The target is the HEPN domain-containing protein from Nitrobacteraceae.

Target sequence: MADLNYVWEKFSTAIYSLAGNGPMRERLRSAYLSFHPVRIADFDDDPEMQADYREIMDRLTAWSEGYPGEGKVPSTLRQMNDEEADEVADLIIDFCFSVARARIEQARNSRT
Starting design, a nanobody, with residues numbered sequentially along the chain: QVQLQESGGGLVQPGGSLRLSCAASGFALISHPMRWYRQAPGEEREFVAFIGSYTDLTNYADSVKGRFTISRDNGKNTLYLQMNSLKPEDTAVYFCVAHLRKMNYSWGQGTQVTVSS

The predicted pose of the binder on its target:
């Protein structure tokens, strides 16, 4: 069973970074630092949520490193334009709602 | 404006194959995540397959892994679901779905797949 409380903690915190100040690429970097510990295995029993999470990570790792040791996420963010960054922010926000909905459903199914 | 039209459903014997198509208009398929869902009578809709925007990253429900393949032809603006080794449990109405902007989803009308002797 997925640990949706852990995922919720990480993605809900990421939302505060997106609501912050500055260029979206910088806010996405901060948001990523909040949820980067989340792994695809945290959704082993939910292939639909796995797909949503994979889209986010694929967008954030789309480019090879630009400098040695830079990392795929920083390199990708540096190369994004504003529209691409806004699209990724939308995906993160949508995913956060999906996690919240799944948490409610998980709580309902655990009641006797 | 935005429209999705599924086709290619039908009656097939167990072990058979079908290819579903989903023609999209009003938007470019490549720029949006695309999904297939299915719904059997009396059941809730079930996720089947996903293809990501631009990257062609895919994900599948466990029940169809190794048997179904999602793909697209961006030149024809058409999404596909290749279904092999079909089982009676695959009987359902299949829907293609586009994740547009924000929480906006567009659904096709559905195409019936029936797997029976």

Every structure described here is a model, and every verdict of better or worse comes from computed interface scores, not from measured affinities.

The first round tried Asn59His, in CDR2 of the binder. Against the target, the Asn59His form was predicted to perform on a par with the starting design, so the start remained the incumbent. Asn59 had hydrogen-bonded through its side chain to the backbone of the target's Pro47 and to Arg54, while packing against Ala51 and Arg54. His59 gave up the Arg54 contacts, packed against Pro47, Gln50 and Ala51, and hydrogen-bonded to Gln50. Both side chains are polar and of moderate size, which may be why one set of contacts could stand in for the other.

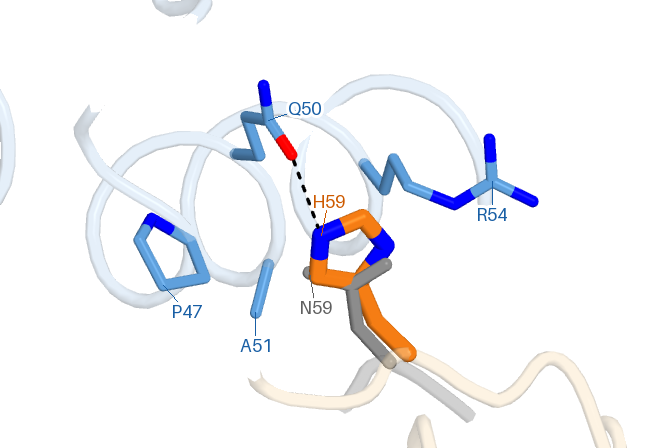
Asn59His in close-up, with the old side chain in gray, the new one in orange and the target's Pro47, Gln50, Ala51 and Arg54 in blue. In every panel, a dashed line is a polar contact in that particular model; the text goes by what most predictions agree on, which may be fewer bonds.

Next came Arg35His, in CDR1. Of the two, the incumbent and the Arg35His variant, the better predicted binder was the incumbent, which stayed in place. Arg35 had formed a salt bridge with the target's Asp52. The model could not place His35 with any confidence, so its new contacts are unknown. A likely reason for the drop is charge: arginine is reliably positive and can pair with an acid, whereas histidine is shorter and often neutral.

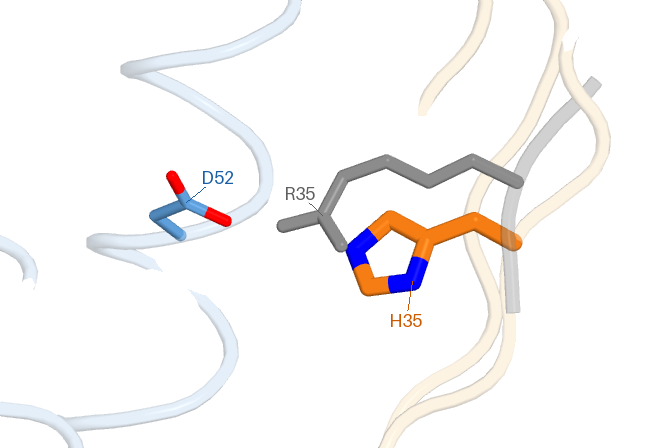
Arg35His in close-up, with the target's Asp52.

The third round edited CDR2 with Leu57Ser. The prediction marked it as probably a better binder than the incumbent, and Ser57 was carried forward. Leu57 had packed its greasy side chain against the target's Arg54 and Asp58, both charged residues. Ser57 still touched Arg54 and added a hydrogen bond to Asp58. The inference is one of polarity: a small hydroxyl group can satisfy an acid that leucine can only lie against. Elsewhere, the binder's Arg101 came to rest against the target's Glu87.

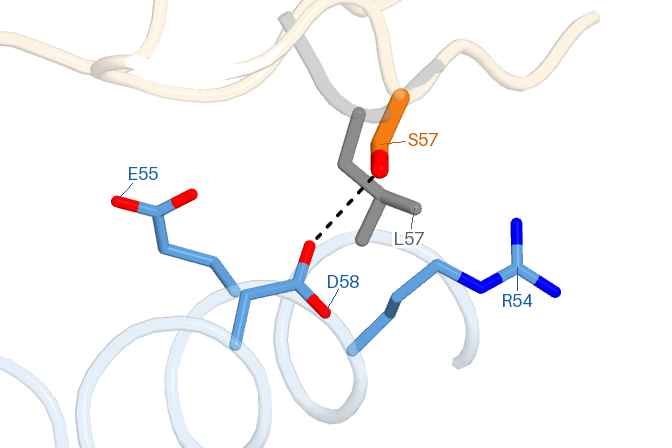
Leu57Ser in close-up, with the target's Arg54, Glu55 and Asp58.

Position 59 was then revisited with Asn59Arg. The predicted effect on binding, judged against the incumbent, was a large reduction, and Asn59 was kept. In the incumbent, Asn59 hydrogen-bonded to the backbone of the target's Pro47 and packed against Pro47 and Ala51. Arg59 had no reliable placement in the model, so the contacts cannot show directly what failed. Size is a plausible cause, since arginine is much longer than asparagine, or than the histidine that had held level here.

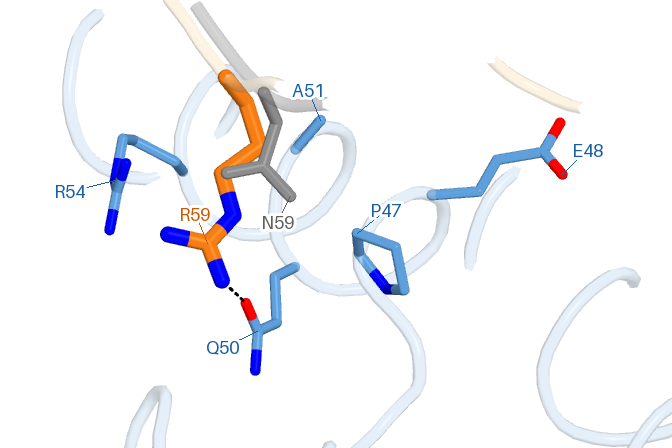
Asn59Arg in close-up, with the target's Pro47, Glu48, Gln50, Ala51 and Arg54.

The fifth round changed another CDR2 residue, with Ser53Arg. It was through this edit that the binder was modified, and its predicted affinity for the target fell sharply; Ser53 stayed. Ser53 had held the target's Glu55 twice, with one hydrogen bond from its backbone and another from its side chain. The model was not sure where Arg53 went. An arginine might be expected to welcome Glu55, but the target's Arg59 is also close by, and repulsion between like charges, along with the added bulk, may have outweighed that attraction.

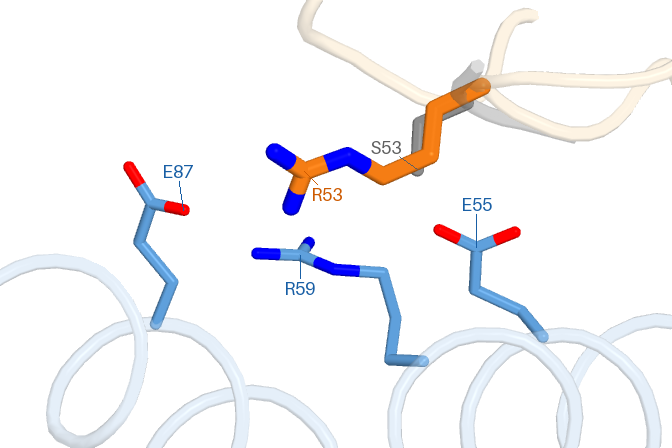
Ser53Arg in close-up, laid onto the earlier design's pose, with the target's Glu55, Arg59 and Glu87.

Phe50Val, also in CDR2, was the edit in round six. Against the target, the Phe50Val form was predicted to perform better than the incumbent, and it took over that role. Both side chains packed against the target's Ala51, so the central hydrophobic contact survived the loss of the aromatic ring. Around it, the binder's Lys102 gained packing against Asp90, while Tyr37 lost packing on Glu48, Asn59 lost packing on Ala51 and Met103 lost a backbone hydrogen bond to Asp94. That balance does not explain the predicted gain.

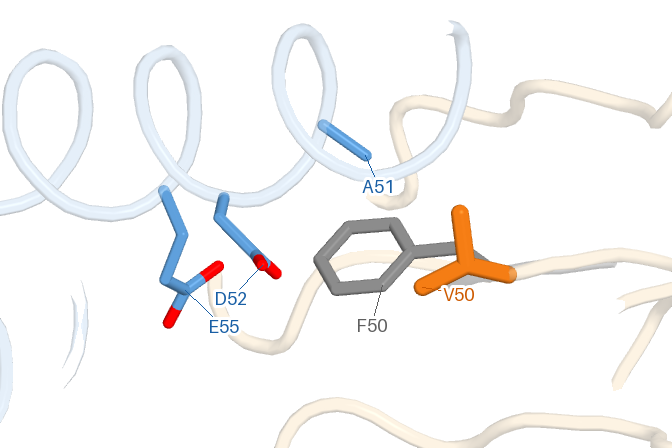
Phe50Val in close-up, with the target's Ala51, Asp52 and Glu55.

Round seven moved to CDR3 with His99Arg. Of the two, the incumbent and the His99Arg variant, the better predicted binder was the variant, and Arg99 was carried forward. His99 had hydrogen-bonded to the target's Asp94 and packed against it. Arg99 formed salt bridges with both Asp90 and Asp94, hydrogen-bonded to the backbone of Asp90, and packed against Leu91 and Asp94. The probable reason is charge: a long, positive side chain is well matched to a pair of acids. The binder's Tyr105 also gained a hydrogen bond to Asp94, though Lys102 lost its packing on Asp90.

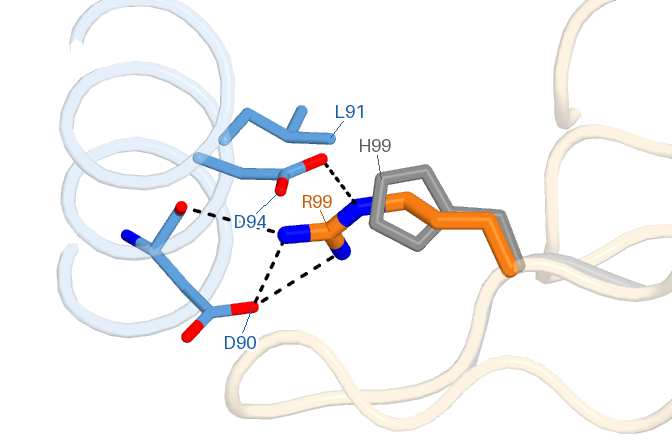
His99Arg in close-up, with the target's Asp90, Leu91 and Asp94.

Two edits came together in round eight: Ala28Thr in CDR1 and Val50Phe in CDR2, the latter restoring the original residue. The prediction marked the pair as probably a worse binder than the incumbent, which was retained. Neither Ala28 nor Thr28 had a steady contact with the target. Phe50 packed against Ala51, as Val50 had, and reached Glu55 too. Tyr37 and Asn59 also gained contacts, but the binder's Arg35 lost a salt bridge with the target's Glu48. That loss may have contributed, though the contacts do not settle the matter, and the pair cannot show which edit was responsible.

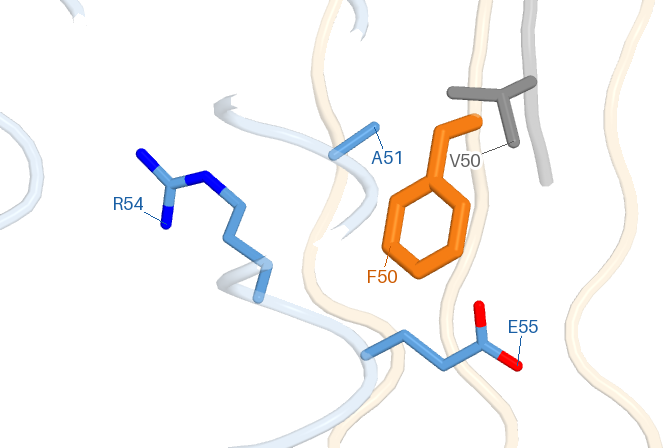
Val50Phe in close-up, with the target's Ala51, Arg54 and Glu55.

Ser53Tyr followed, at the CDR2 position where arginine had been tried. The predicted effect on binding, judged against the incumbent, was a reduction, so Ser53 held its place. Its two hydrogen bonds to the target's Glu55 disappeared. Tyr53 packed against Arg59 instead, and the neighboring Tyr54 of the binder packed against Arg59 and Ala62. It seems that this new aromatic packing did not repay the loss of the polar hold on Glu55.

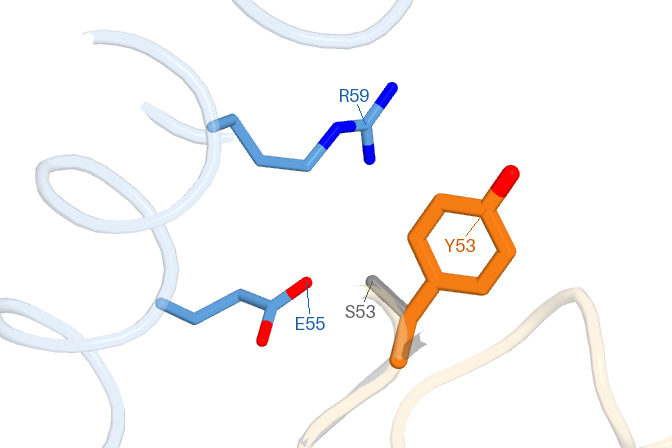
Ser53Tyr in close-up, with the target's Glu55 and Arg59.

The tenth round paired Ser31Lys in CDR1 with Asn104Arg in CDR3. It was through these two edits that the binder was modified, and its predicted affinity for the target held steady; the incumbent did not change. None of the four side chains, old or new, had a steady contact with the target. The binder's Arg101 did gain packing against Asp90. With no direct contact at either position, a flat result is unsurprising, although small opposing effects could also be hidden in the pair.

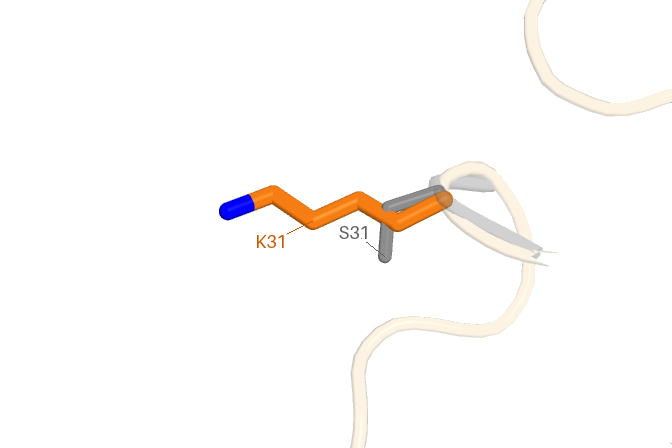
Ser31Lys in close-up, with no target residue close enough to be drawn.

Ser31Lys returned in round eleven, this time alongside Val50Phe. Against the target, the Ser31Lys/Val50Phe form was predicted to perform better than the incumbent, and both edits were carried forward. Lys31 still had no steady contact. Phe50 packed against the target's Ala51, just as Val50 had, while Tyr37 regained packing on Glu48 and Asn59 exchanged packing on Pro47 for packing on Ala51. The extra packing around the aromatic ring may have helped, but Val50Phe had also appeared in a losing pair, so the gain cannot be assigned to either edit.

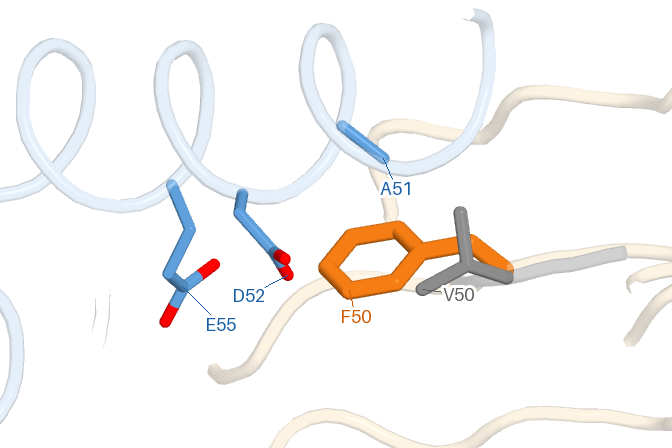
Val50Phe in close-up, with the target's Ala51, Asp52 and Glu55.

Round twelve combined two CDR2 edits, Phe50Trp and Ser57Asp. Of the two, the incumbent and the Phe50Trp/Ser57Asp variant, the better predicted binder was neither, and the incumbent stayed. Trp50 packed more widely, over the target's Ala51, Arg54 and Glu55. Asp57 gained a salt bridge with Arg54 but lost the serine's hydrogen bond to Asp58 and sat close to that like-charged residue. The attraction and repulsion may have roughly canceled, though the two edits were not separated.

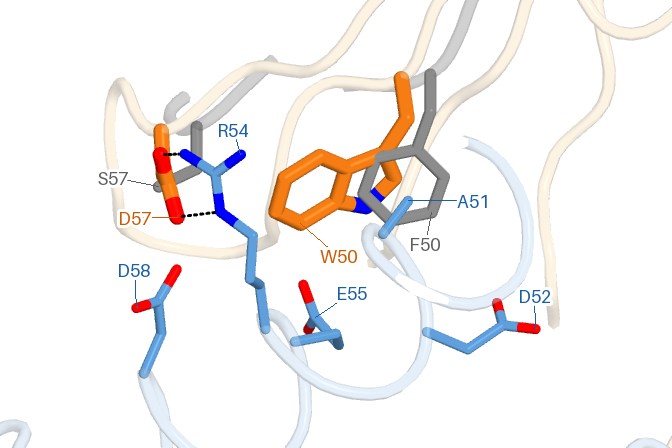
Phe50Trp/Ser57Asp in close-up, with the target's Ala51, Asp52, Arg54, Glu55 and Asp58.

The next pair was Phe50Ser in CDR2 with Lys102Asp in CDR3. The prediction marked it as probably a worse binder than the incumbent, which was kept. Ser50 made only a marginal contact with the target's Ala51, where Phe50 had packed firmly. Asp102 kept the backbone hydrogen bond to Asp90 that Lys102 had made, but it put a negative side chain near a negative residue. Lost hydrophobic surface and like-charge repulsion are both reasonable suspects, and this round cannot divide the blame.

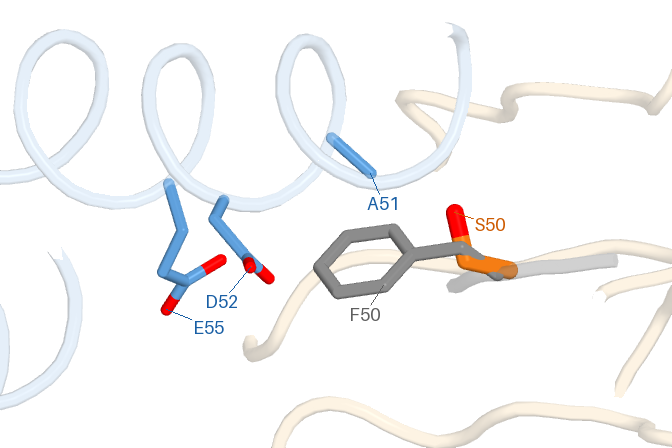
Phe50Ser in close-up, with the target's Ala51, Asp52 and Glu55.

Round fourteen joined Ser53Arg to Ser57Leu, both in CDR2. The predicted effect on binding, judged against the incumbent, was a large reduction, and both serines remained. Arg53 lost the hydrogen bonds to the target's Glu55 and packed against Arg59, a residue of the same charge. Leu57 lost the hydrogen bond to Asp58 and hardly contacted it. Ser53Arg had been predicted far worse on its own in an earlier background, so it may account for much of the fall, but the share due to Leu57 was not isolated.

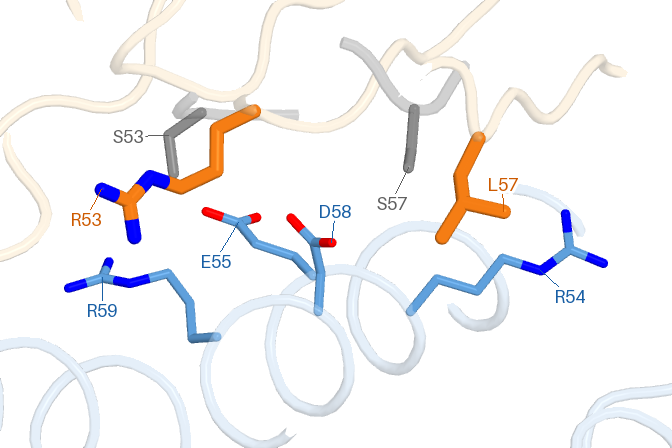
Ser53Arg/Ser57Leu in close-up, with the target's Arg54, Glu55, Asp58 and Arg59.

Lys102Leu, in CDR3, was tested by itself in round fifteen. It was through this edit that the binder was modified, and its predicted affinity for the target fell; Lys102 was retained. The lysine's backbone had hydrogen-bonded to the target's Asp90. Leu102 lost that bond and merely packed against the same aspartate, although the binder's Met103 gained a backbone hydrogen bond to Asp94. A greasy side chain is probably a poor partner for an acid, and the positive charge nearby was gone as well.

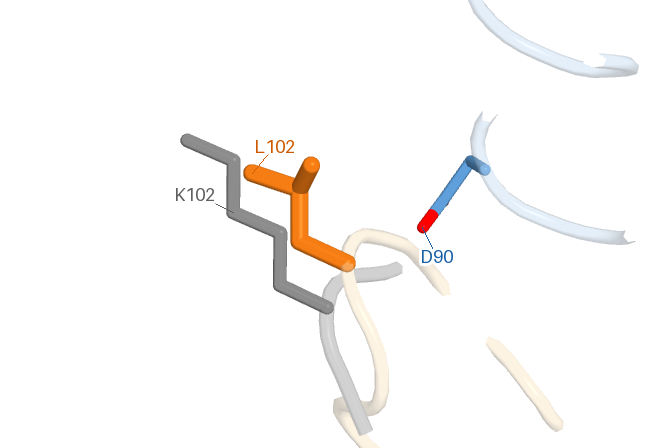
Lys102Leu in close-up, with the target's Asp90.

Round sixteen tried Arg101Gly, next door in CDR3. Against the target, the Arg101Gly form was predicted to perform worse than the incumbent, so Arg101 stayed. It had formed a salt bridge with the target's Asp90. Gly101, which has no side chain to offer, made no steady contact. Ser57, Asn59 and Lys102 picked up some packing, but Arg35 lost its salt bridge with Glu48 and Arg99 its packing on Asp94. The lost charge pairing is the simplest explanation.

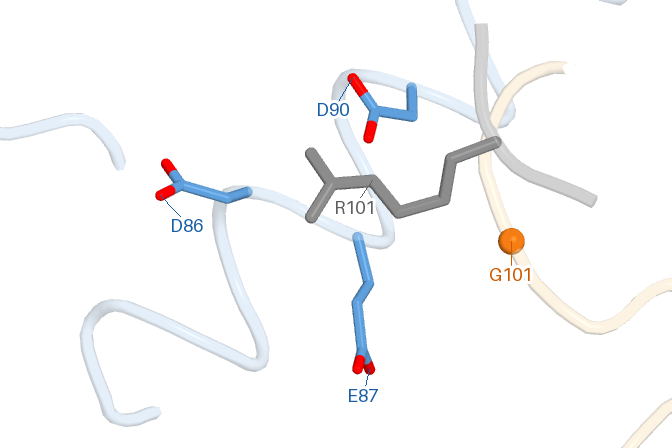
Arg101Gly in close-up, with the target's Asp86, Glu87 and Asp90.

The best design was therefore the incumbent set in round eleven. It differed from the start by Ser31Lys, Leu57Ser and His99Arg, with Phe50 back in its original place, and it was predicted to bind far better than the start.

Final design: QVQLQESGGGLVQPGGSLRLSCAASGFALIKHPMRWYRQAPGEEREFVAFIGSYTDSTNYADSVKGRFTISRDNGKNTLYLQMNSLKPEDTAVYFCVARLRKMNYSWGQGTQVTVSS

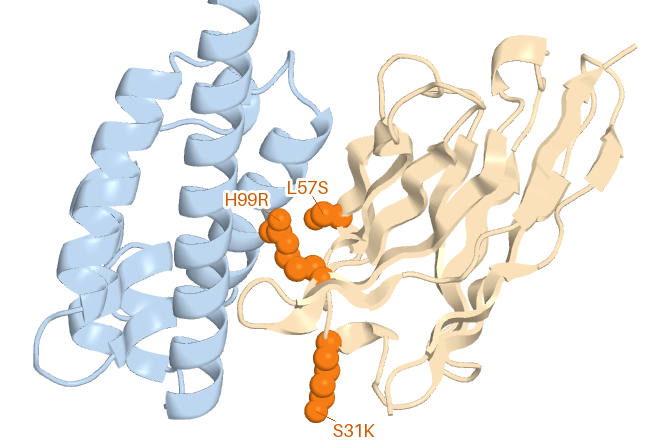
The whole final complex, with the target in pale blue, the binder in pale orange and the side chains that differ from the start as orange spheres.

What the predictions favor on this target is a binder that answers its acids with positive charge. In CDR3, Arg99 and Arg101 pair with Asp94 and Asp90, and replacing Arg101 with glycine was costly. Lys102 did better than leucine, and aspartate there appeared only in a losing pair. In CDR1, Arg35 bridges Glu48 and Asp52, and histidine was a poor substitute.

CDR2 calls for more restraint. Position 53 favors a small, polar serine that can hydrogen-bond to Glu55; tyrosine was worse and arginine far worse. Position 57 favors serine over leucine beside Asp58, while aspartate held level only in company with Trp50. Position 59 accepts asparagine or histidine, but not the longer arginine.

Position 50 seems to want a hydrophobic side chain against Ala51. Whether phenylalanine or valine is better remains open, because valine won alone and phenylalanine then returned in one losing pair and one winning pair. Tryptophan held level in a pair, and serine appeared only in a losing one. Lys31 belongs to the best design, but it touches nothing steadily and its own contribution is unproven.

The things to avoid are negative charge facing the target's aspartates, bulk or positive charge at position 53 near Arg59, and greasy side chains where an acid needs a polar or charged partner.